Target, an AfsR/SARP family transcriptional regulator from Cryptosporangium: MLGPIEVVREGSPPRALPRRQRAMLARLILARGRVVEFDALARSVWGDEGGPADVRPALYTLASRLRGALGAGLVTELDGYALRVPGSAVDAWEFEAGLRAARAATGPAALSAYDRLLSWWRGRAFDEFADGFAAAESARLEALRSAATNERRSLLNP

Starting design, an 88-residue minibinder: MEREELAAAVDRLIAAVEARYPSASEENKESMAYALRELKAQKKKGFDPFKLYDAIRIALATMGLRWSEMFPDQRDLFRRIFGDRIGR

Backbone model:
Amino acid sequence: MLGPIEVVREGSPPRALPRRQRAMLARLILARGRVVEFDALARSVWGDEGGPADVRPALYTLASRLRGALGAGLVTELDGYALRVPGSAVDAWEFEAGLRAARAATGPAALSAYDRLLSWWRGRAFDEFADGFAAAESARLEALRSAATNERRSLLNP
Amino acid sequence: MEREELAAAVDRLIAAVEARYPSASEENKESMAYALRELKAQKKKGFDPFKLYDAIRIALATMGLRWSEMFPDQRDLFRRIFGDRIGR
Repeated sequence: MLGPIEVVREGSPPRALPRRQRAMLARLILARGRVVEFDALARSVWGDEGGPADVRPALYTLASRLRGALGAGLVTELDGYALRVPGSAVDAWEFEAGLRAARAATGPAALSAYDRLLSWWRGRAFDEFADGFAAAESARLEALRSAATNERRSLLNP
Repeated sequence: MEREELAAAVDRLIAAVEARYPSASEENKESMAYALRELKAQKKKGFDPFKLYDAIRIALATMGLRWSEMFPDQRDLFRRIFGDRIGR
């Protein structure tokens, strides 16, 4: 989520997803393991551009395809879907955890931690969804990126 | 027995979707085609409960049917396979 949205499986290169699969994935990550109800998920995937009259067949099909791309973690519930994966599976979540650790460190260890964290960024947080349903979370992550950059600079210029 | 009953249920579902396909909206035709492919693959390769549940759910949604409407006498079968996810 720290740039263009993609899936990386162990031992494989990053995998591009179709736009609607990227939208569903981003929305589920935003929910942090909570169930996203079908109507809310459909609003994120199709937005205001006139989705299907009945979103259920298309949404169920999209989720089935996304599950195939992910391999694991996509949970089907009666009224929606959830993404339940370890915190290390999502770059944005790992960045936040790593930032807390970097702030607790001192000296060269802190500098190395900031360098590693900042190197994970490949573009704007949540990318194409930063101007839509992920706007608040994108802005929050970008503020953390800026804070991390300034904190790293302070270590270099005591 | 359970596998044979499940295969028969899947066959009826495939037939029902195929019968409705020519008159379906273009949006539903894509989902119908996907569900048909997945159901037929499950018959050939063996039934994975997670993949089968997804495929059946898609197929029912394209037809606007509940589980009880499509499978009125097989409630216990599907509860054993899919647990409490089956609504009525």

The site centres on a helical stretch of the target carrying P57, Y60, T61, S64, R65 and R67, with the target's loop residue P52 and strand residues T76 and E77 nearby. The binder meets it with helices 2 and 3. None of these binders has been made or assayed, so all structures and binding outcomes are computed. Each step mutates the template, meaning the best design so far. Residues belong to the binder unless identified as the target's.

In the model, does D54V in helix 3 tighten or loosen the complex?

Result: It loosens the modelled complex greatly. D54 rests against target S64 and forms a salt bridge with target R67. Valine cannot pair with that positive charge, and the variant has no reliable placement on the target. The starting design remains the template.

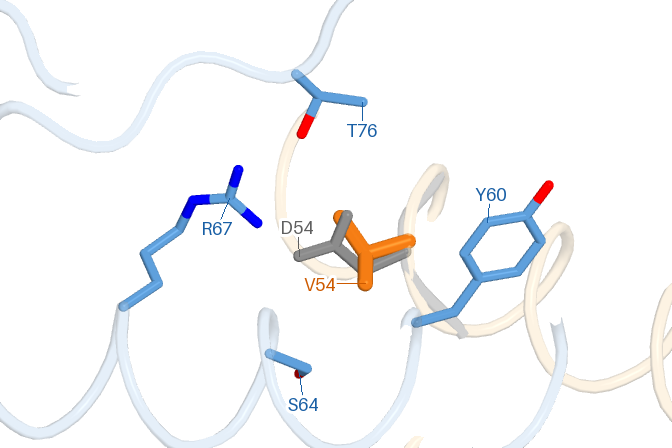
D54V laid onto the template's pose, with the old side chain gray, the new one orange, and target Y60, S64, R67 and T76 blue. Each close-up shows one of several predicted models, with close polar atoms joined by dashes; the description keeps to bonds found in a majority of the models.

After R57Q in helix 3, does the binder hold the target more or less avidly?

Result: More avidly, the prediction suggests, and R57Q enters the template. Both side chains lie against target Y60, so the contacts do not explain the gain. Shedding a positive charge may help at this arginine-rich site.

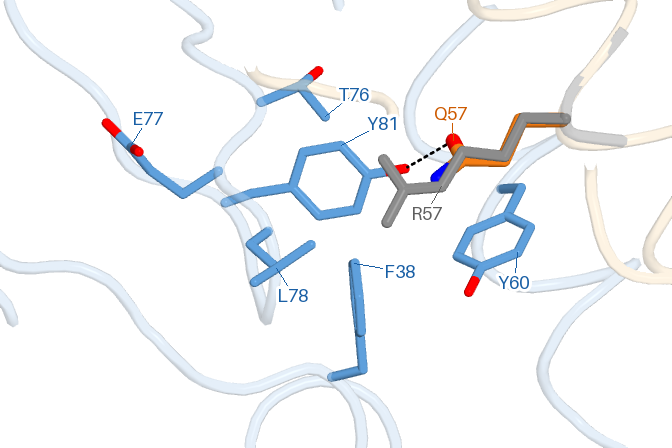
R57Q among target F38, Y60, T76, E77, L78 and Y81.

Is the loop mutation I86V expected to improve, impair or maintain binding?

Result: It likely maintains predicted binding. Neither isoleucine nor the smaller valine stays in contact with the target. The template keeps I86.

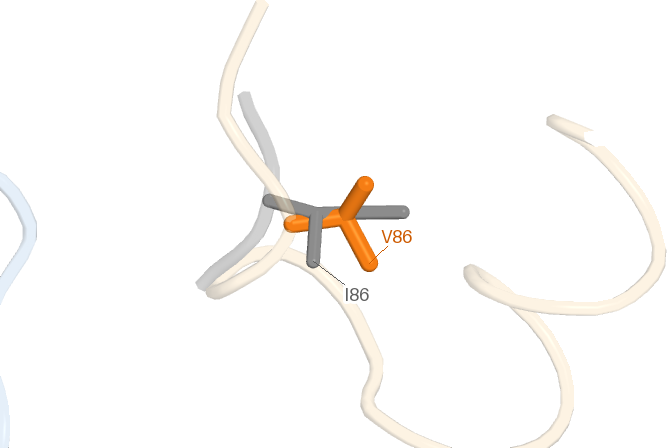
I86V, with no target residue near enough to draw.

Hypothetically, would F50E in helix 3 make this binder worse or better?

Result: Better, by prediction, and the mutation is kept. F50 only grazes target R67, whereas glutamate settles against it and forms a salt bridge. That arginine now has acidic partners in E50 and D54, a plausible reason for the gain. Y53 also comes into contact with target T76.

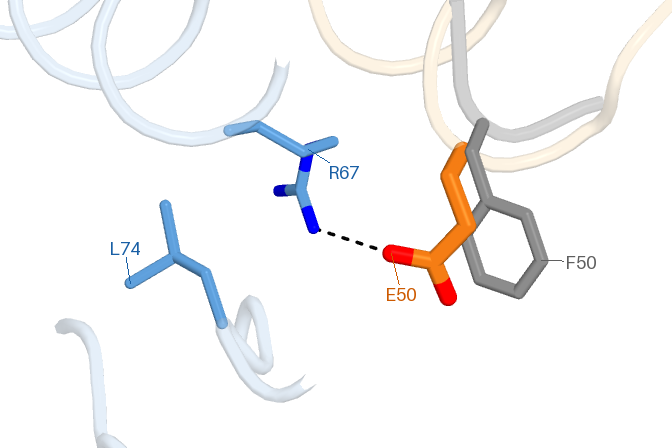
F50E beside target R67 and L74.

Is the binder worse than the template after Y53L in helix 3?

Result: No, it is predicted to bind better, and Y53L is carried forward. Leucine sits against target T76 just as tyrosine does. Elsewhere, R85 gains contact with target E77, while Q57 loses a hydrogen bond it makes in the template to target Y81. The smaller hydrophobic side chain may let this edge fit the strand better, though the contacts do not settle the cause.

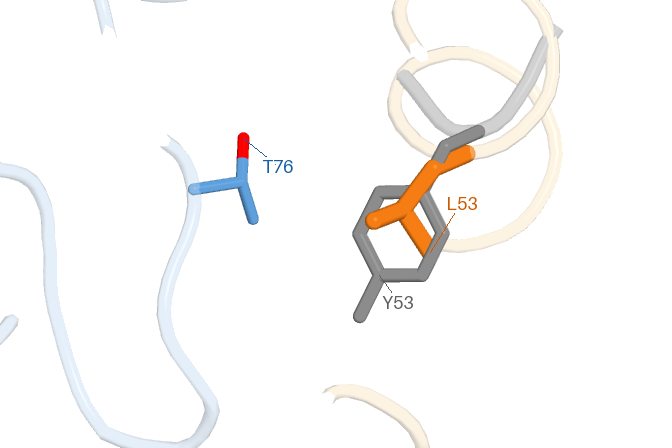
Y53L next to target T76.

Suppose Y34H is swapped into helix 2. Would that be an upgrade for binding?

Result: No, the model calls it a wash, and Y34 stays. Tyrosine lies across target T61, S64 and R65 and hydrogen-bonds to that serine. Histidine, also a polar aromatic ring, preserves all but the arginine contact. D54 loses its hydrogen bond to target S64, with no evident net cost.

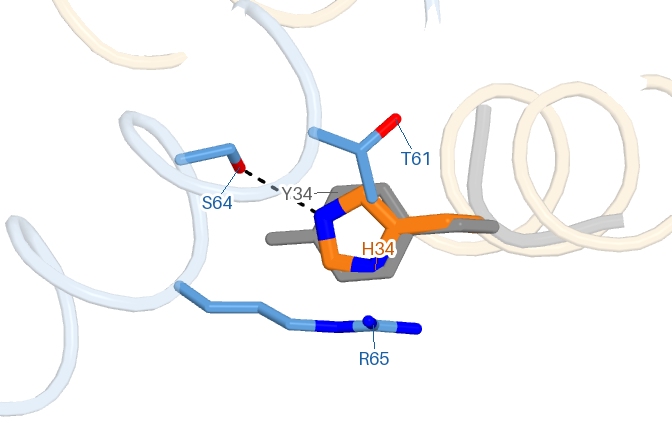
Y34H facing target T61, S64 and R65.

On the present template, does I86V tighten or loosen the complex?

Result: Neither; modelled binding is about the same. Either side chain now just brushes target L78, so the missing methyl group probably has little to do. I86 is retained.

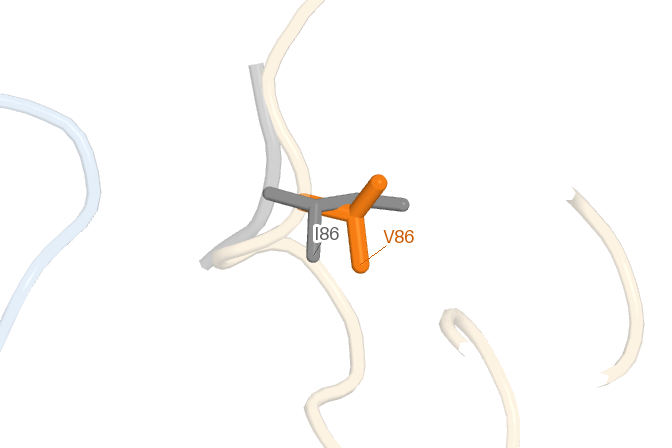
The I86V position, without any target residue in drawing range.

With A61I in helix 3, is the target bound more or less avidly?

Result: Much less avidly, according to the prediction, so A61 stays. Both residues touch target R56, P57 and Y60, but the variant loses the salt bridge from E30 to target R65. A bulky, branched side chain in a space suited to alanine may shift the binder enough to disturb that pair.

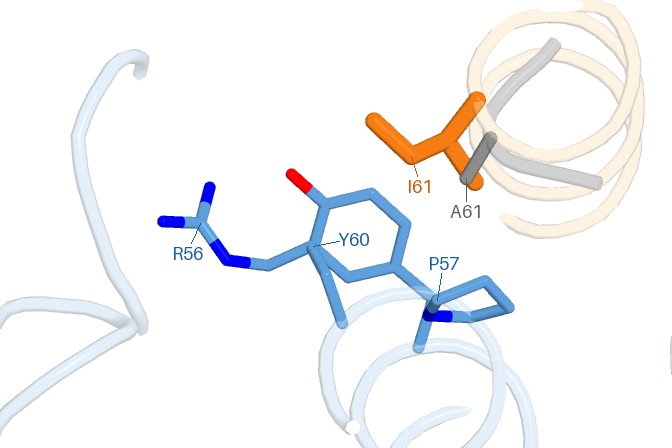
A61I against target R56, P57 and Y60.

What is the estimate for S31Q in helix 2: does it improve, impair or maintain binding?

Result: It is predicted to impair binding and is dropped. S31 nestles against target P57 and hydrogen-bonds to its backbone and to target T61. Glutamine touches both residues and keeps the threonine bond, but loses the backbone bond. The E30 salt bridge to target R65 and the D54 hydrogen bond to target S64 also go, suggesting that glutamine is too long for this spot.

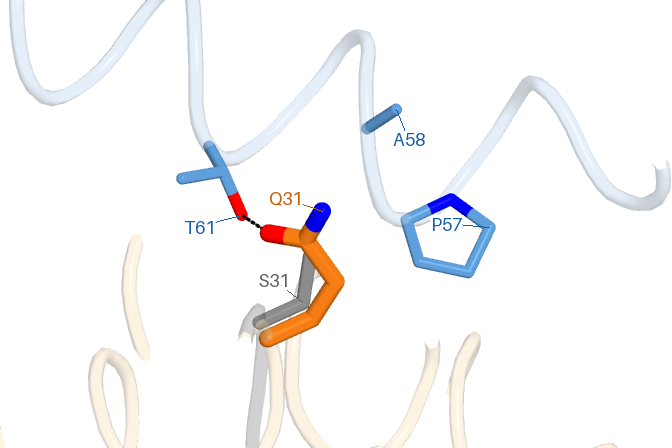
S31Q with target P57, A58 and T61.

Would E27D in helix 2 make for a worse or a better binder?

Result: Neither, in the model, and E27 remains. The shorter acid still reaches target P52. D54 gains packing against target R67, without an apparent benefit.

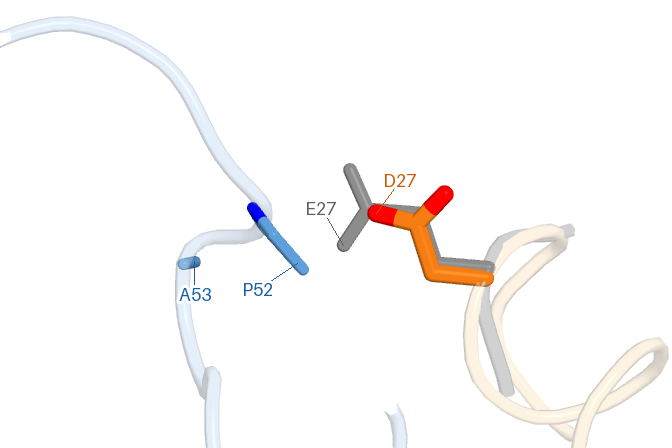
E27D near target P52 and A53.

Does Y34Q leave the binder worse than the template?

Result: Yes, predicted binding is worse, and the template is unchanged. Glutamine keeps the contact with target T61 and the hydrogen bond to target S64, but not the ring's packing against target S64 and R65. D54 loses its hydrogen bond to target S64, and A61 its contact with target R56. New packing by E30 on target R65 and D54 on target R67 apparently does not compensate.

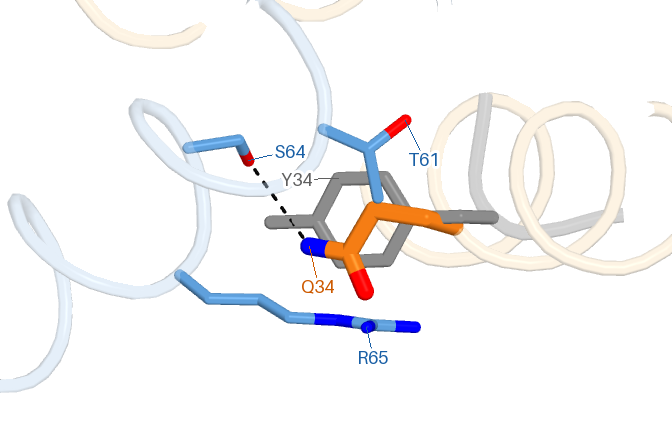
Y34Q alongside target T61, S64 and R65.

Suppose the swap is Y34S. Is that an upgrade?

Result: No, it is a large predicted downgrade and is not kept. Where tyrosine covers the target helix, serine only skims target T61, probably too short to put its hydroxyl to use. S31 stops packing against target P57, and D54 loses its hydrogen bond to target S64 while gaining packing against target R67.

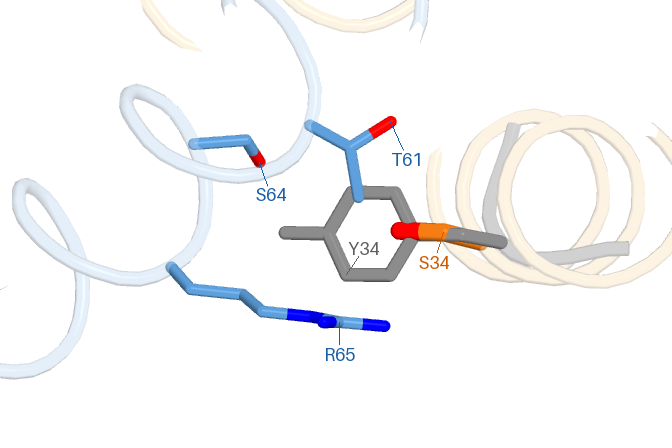
Y34S opposite target T61, S64 and R65.

Does the loop mutation R85S tighten or loosen the computed complex?

Result: It loosens the computed complex, so R85 stays. Both residues hydrogen-bond to the backbone of target T76, but only arginine also leans on target E77. Its length, and perhaps its positive charge beside that acid, seem to matter.

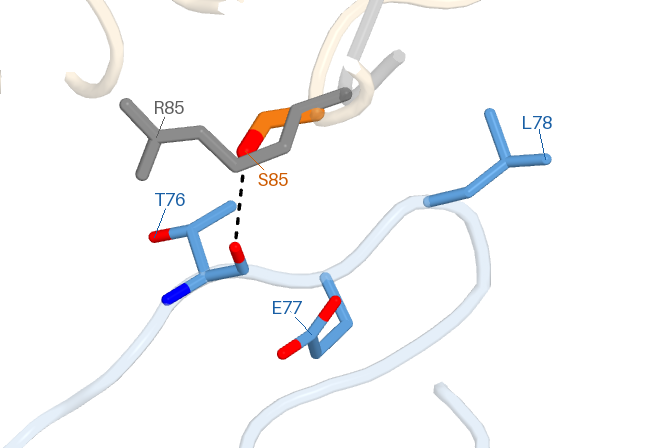
R85S by target T76, E77 and L78.

After Y34L, does the binder engage the target more or less avidly?

Result: Far less avidly, the model indicates, and Y34 is retained. Leucine keeps only the contact with target T61 and cannot hydrogen-bond to target S64. S31 also loses its packing against target P57, and D54 its hydrogen bond to target S64. Hydrophobic bulk alone seems insufficient: histidine offers a ring and a hydrogen bond and matches tyrosine, glutamine offers only the bond and falls behind, and serine and leucine deliver neither here and fare worst.

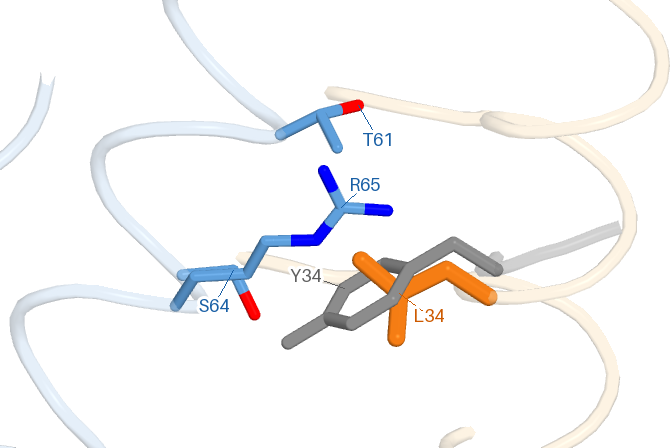
Y34L shown with target T61, S64 and R65.

Is D54N likely to improve, impair or maintain binding?

Result: It severely impairs predicted binding and is discarded. D54 touches and hydrogen-bonds to target S64 and pairs with target R67, whereas the asparagine variant cannot be placed with confidence. Since this near match in shape fails as valine does, the negative charge is probably what counts, even with E50 present.

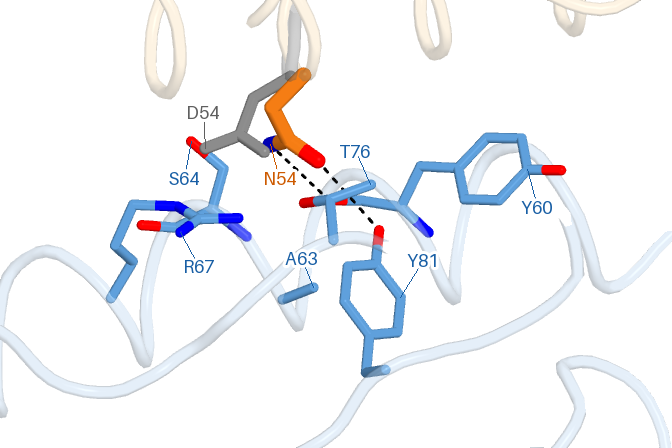
D54N amid target Y60, A63, S64, R67, T76 and Y81.

Hypothetically, would E30W in helix 2 make binding worse or better?

Result: Far worse, as computed, so the template keeps E30. Glutamate forms a salt bridge with target R65, and with tryptophan no dependable binding arrangement emerges. Lost charge, added bulk or both could be responsible.

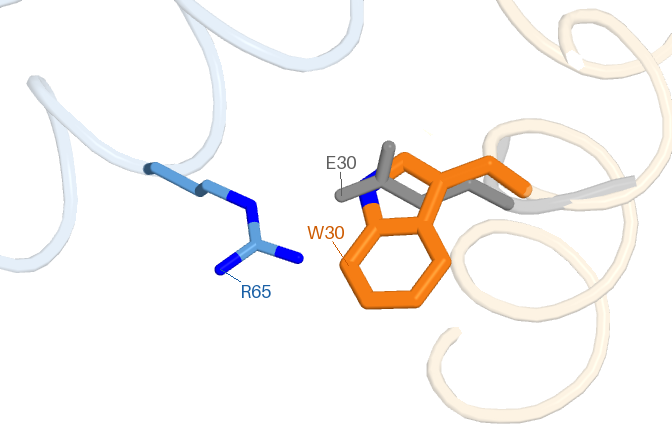
E30W close to target R65.

Is the binder worse than the template after the loop mutation D84M?

Result: No, it is expected to bind about the same. Aspartate and methionine each make only glancing contact with target L78, which may be why such different chemistry matters so little. D84 stays.

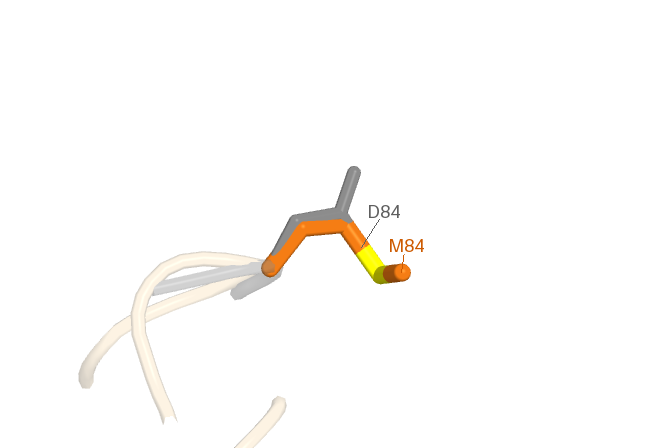
D84M, with no target residue close enough to show.

The best design carries R57Q, F50E and Y53L. It is predicted to bind far better than the starting design, and its interface is modelled with confidence.

Final sequence: MEREELAAAVDRLIAAVEARYPSASEENKESMAYALRELKAQKKKGFDPEKLLDAIQIALATMGLRWSEMFPDQRDLFRRIFGDRIGR

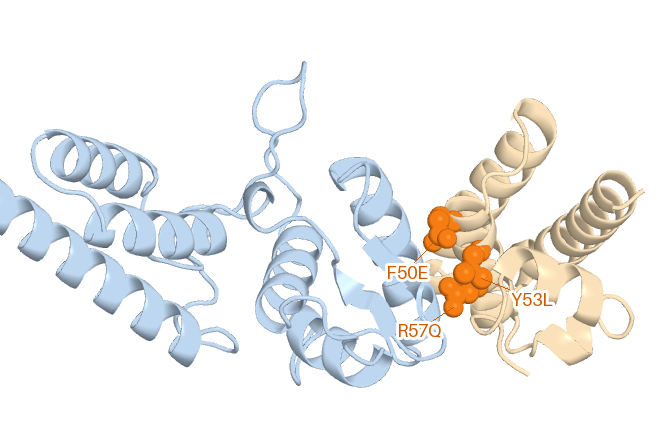
The final complex, with the target pale blue, the binder pale orange, and the side chains from F50E, Y53L and R57Q as orange spheres.

What does this target want from a binder? The predictions favor acids facing its arginines: E30 for target R65, and E50 and D54 for target R67. Along the target helix they favor a hydrogen-bonding aromatic ring at position 34, tyrosine or histidine, and small side chains by target P57, namely S31 and A61. I58 and T62 also line this face, but no step varies them. Glutamine is preferred to arginine at 57, against target Y60, and leucine to tyrosine at 53, against target T76, while the long R85 reaches target E77.

Positions 27, 84 and 86 tolerate the mutations tried. The predictions argue against neutralizing D54, replacing E30 with a bulky uncharged residue, enlarging S31 or A61, shortening R85, or giving up the polar ring at 34.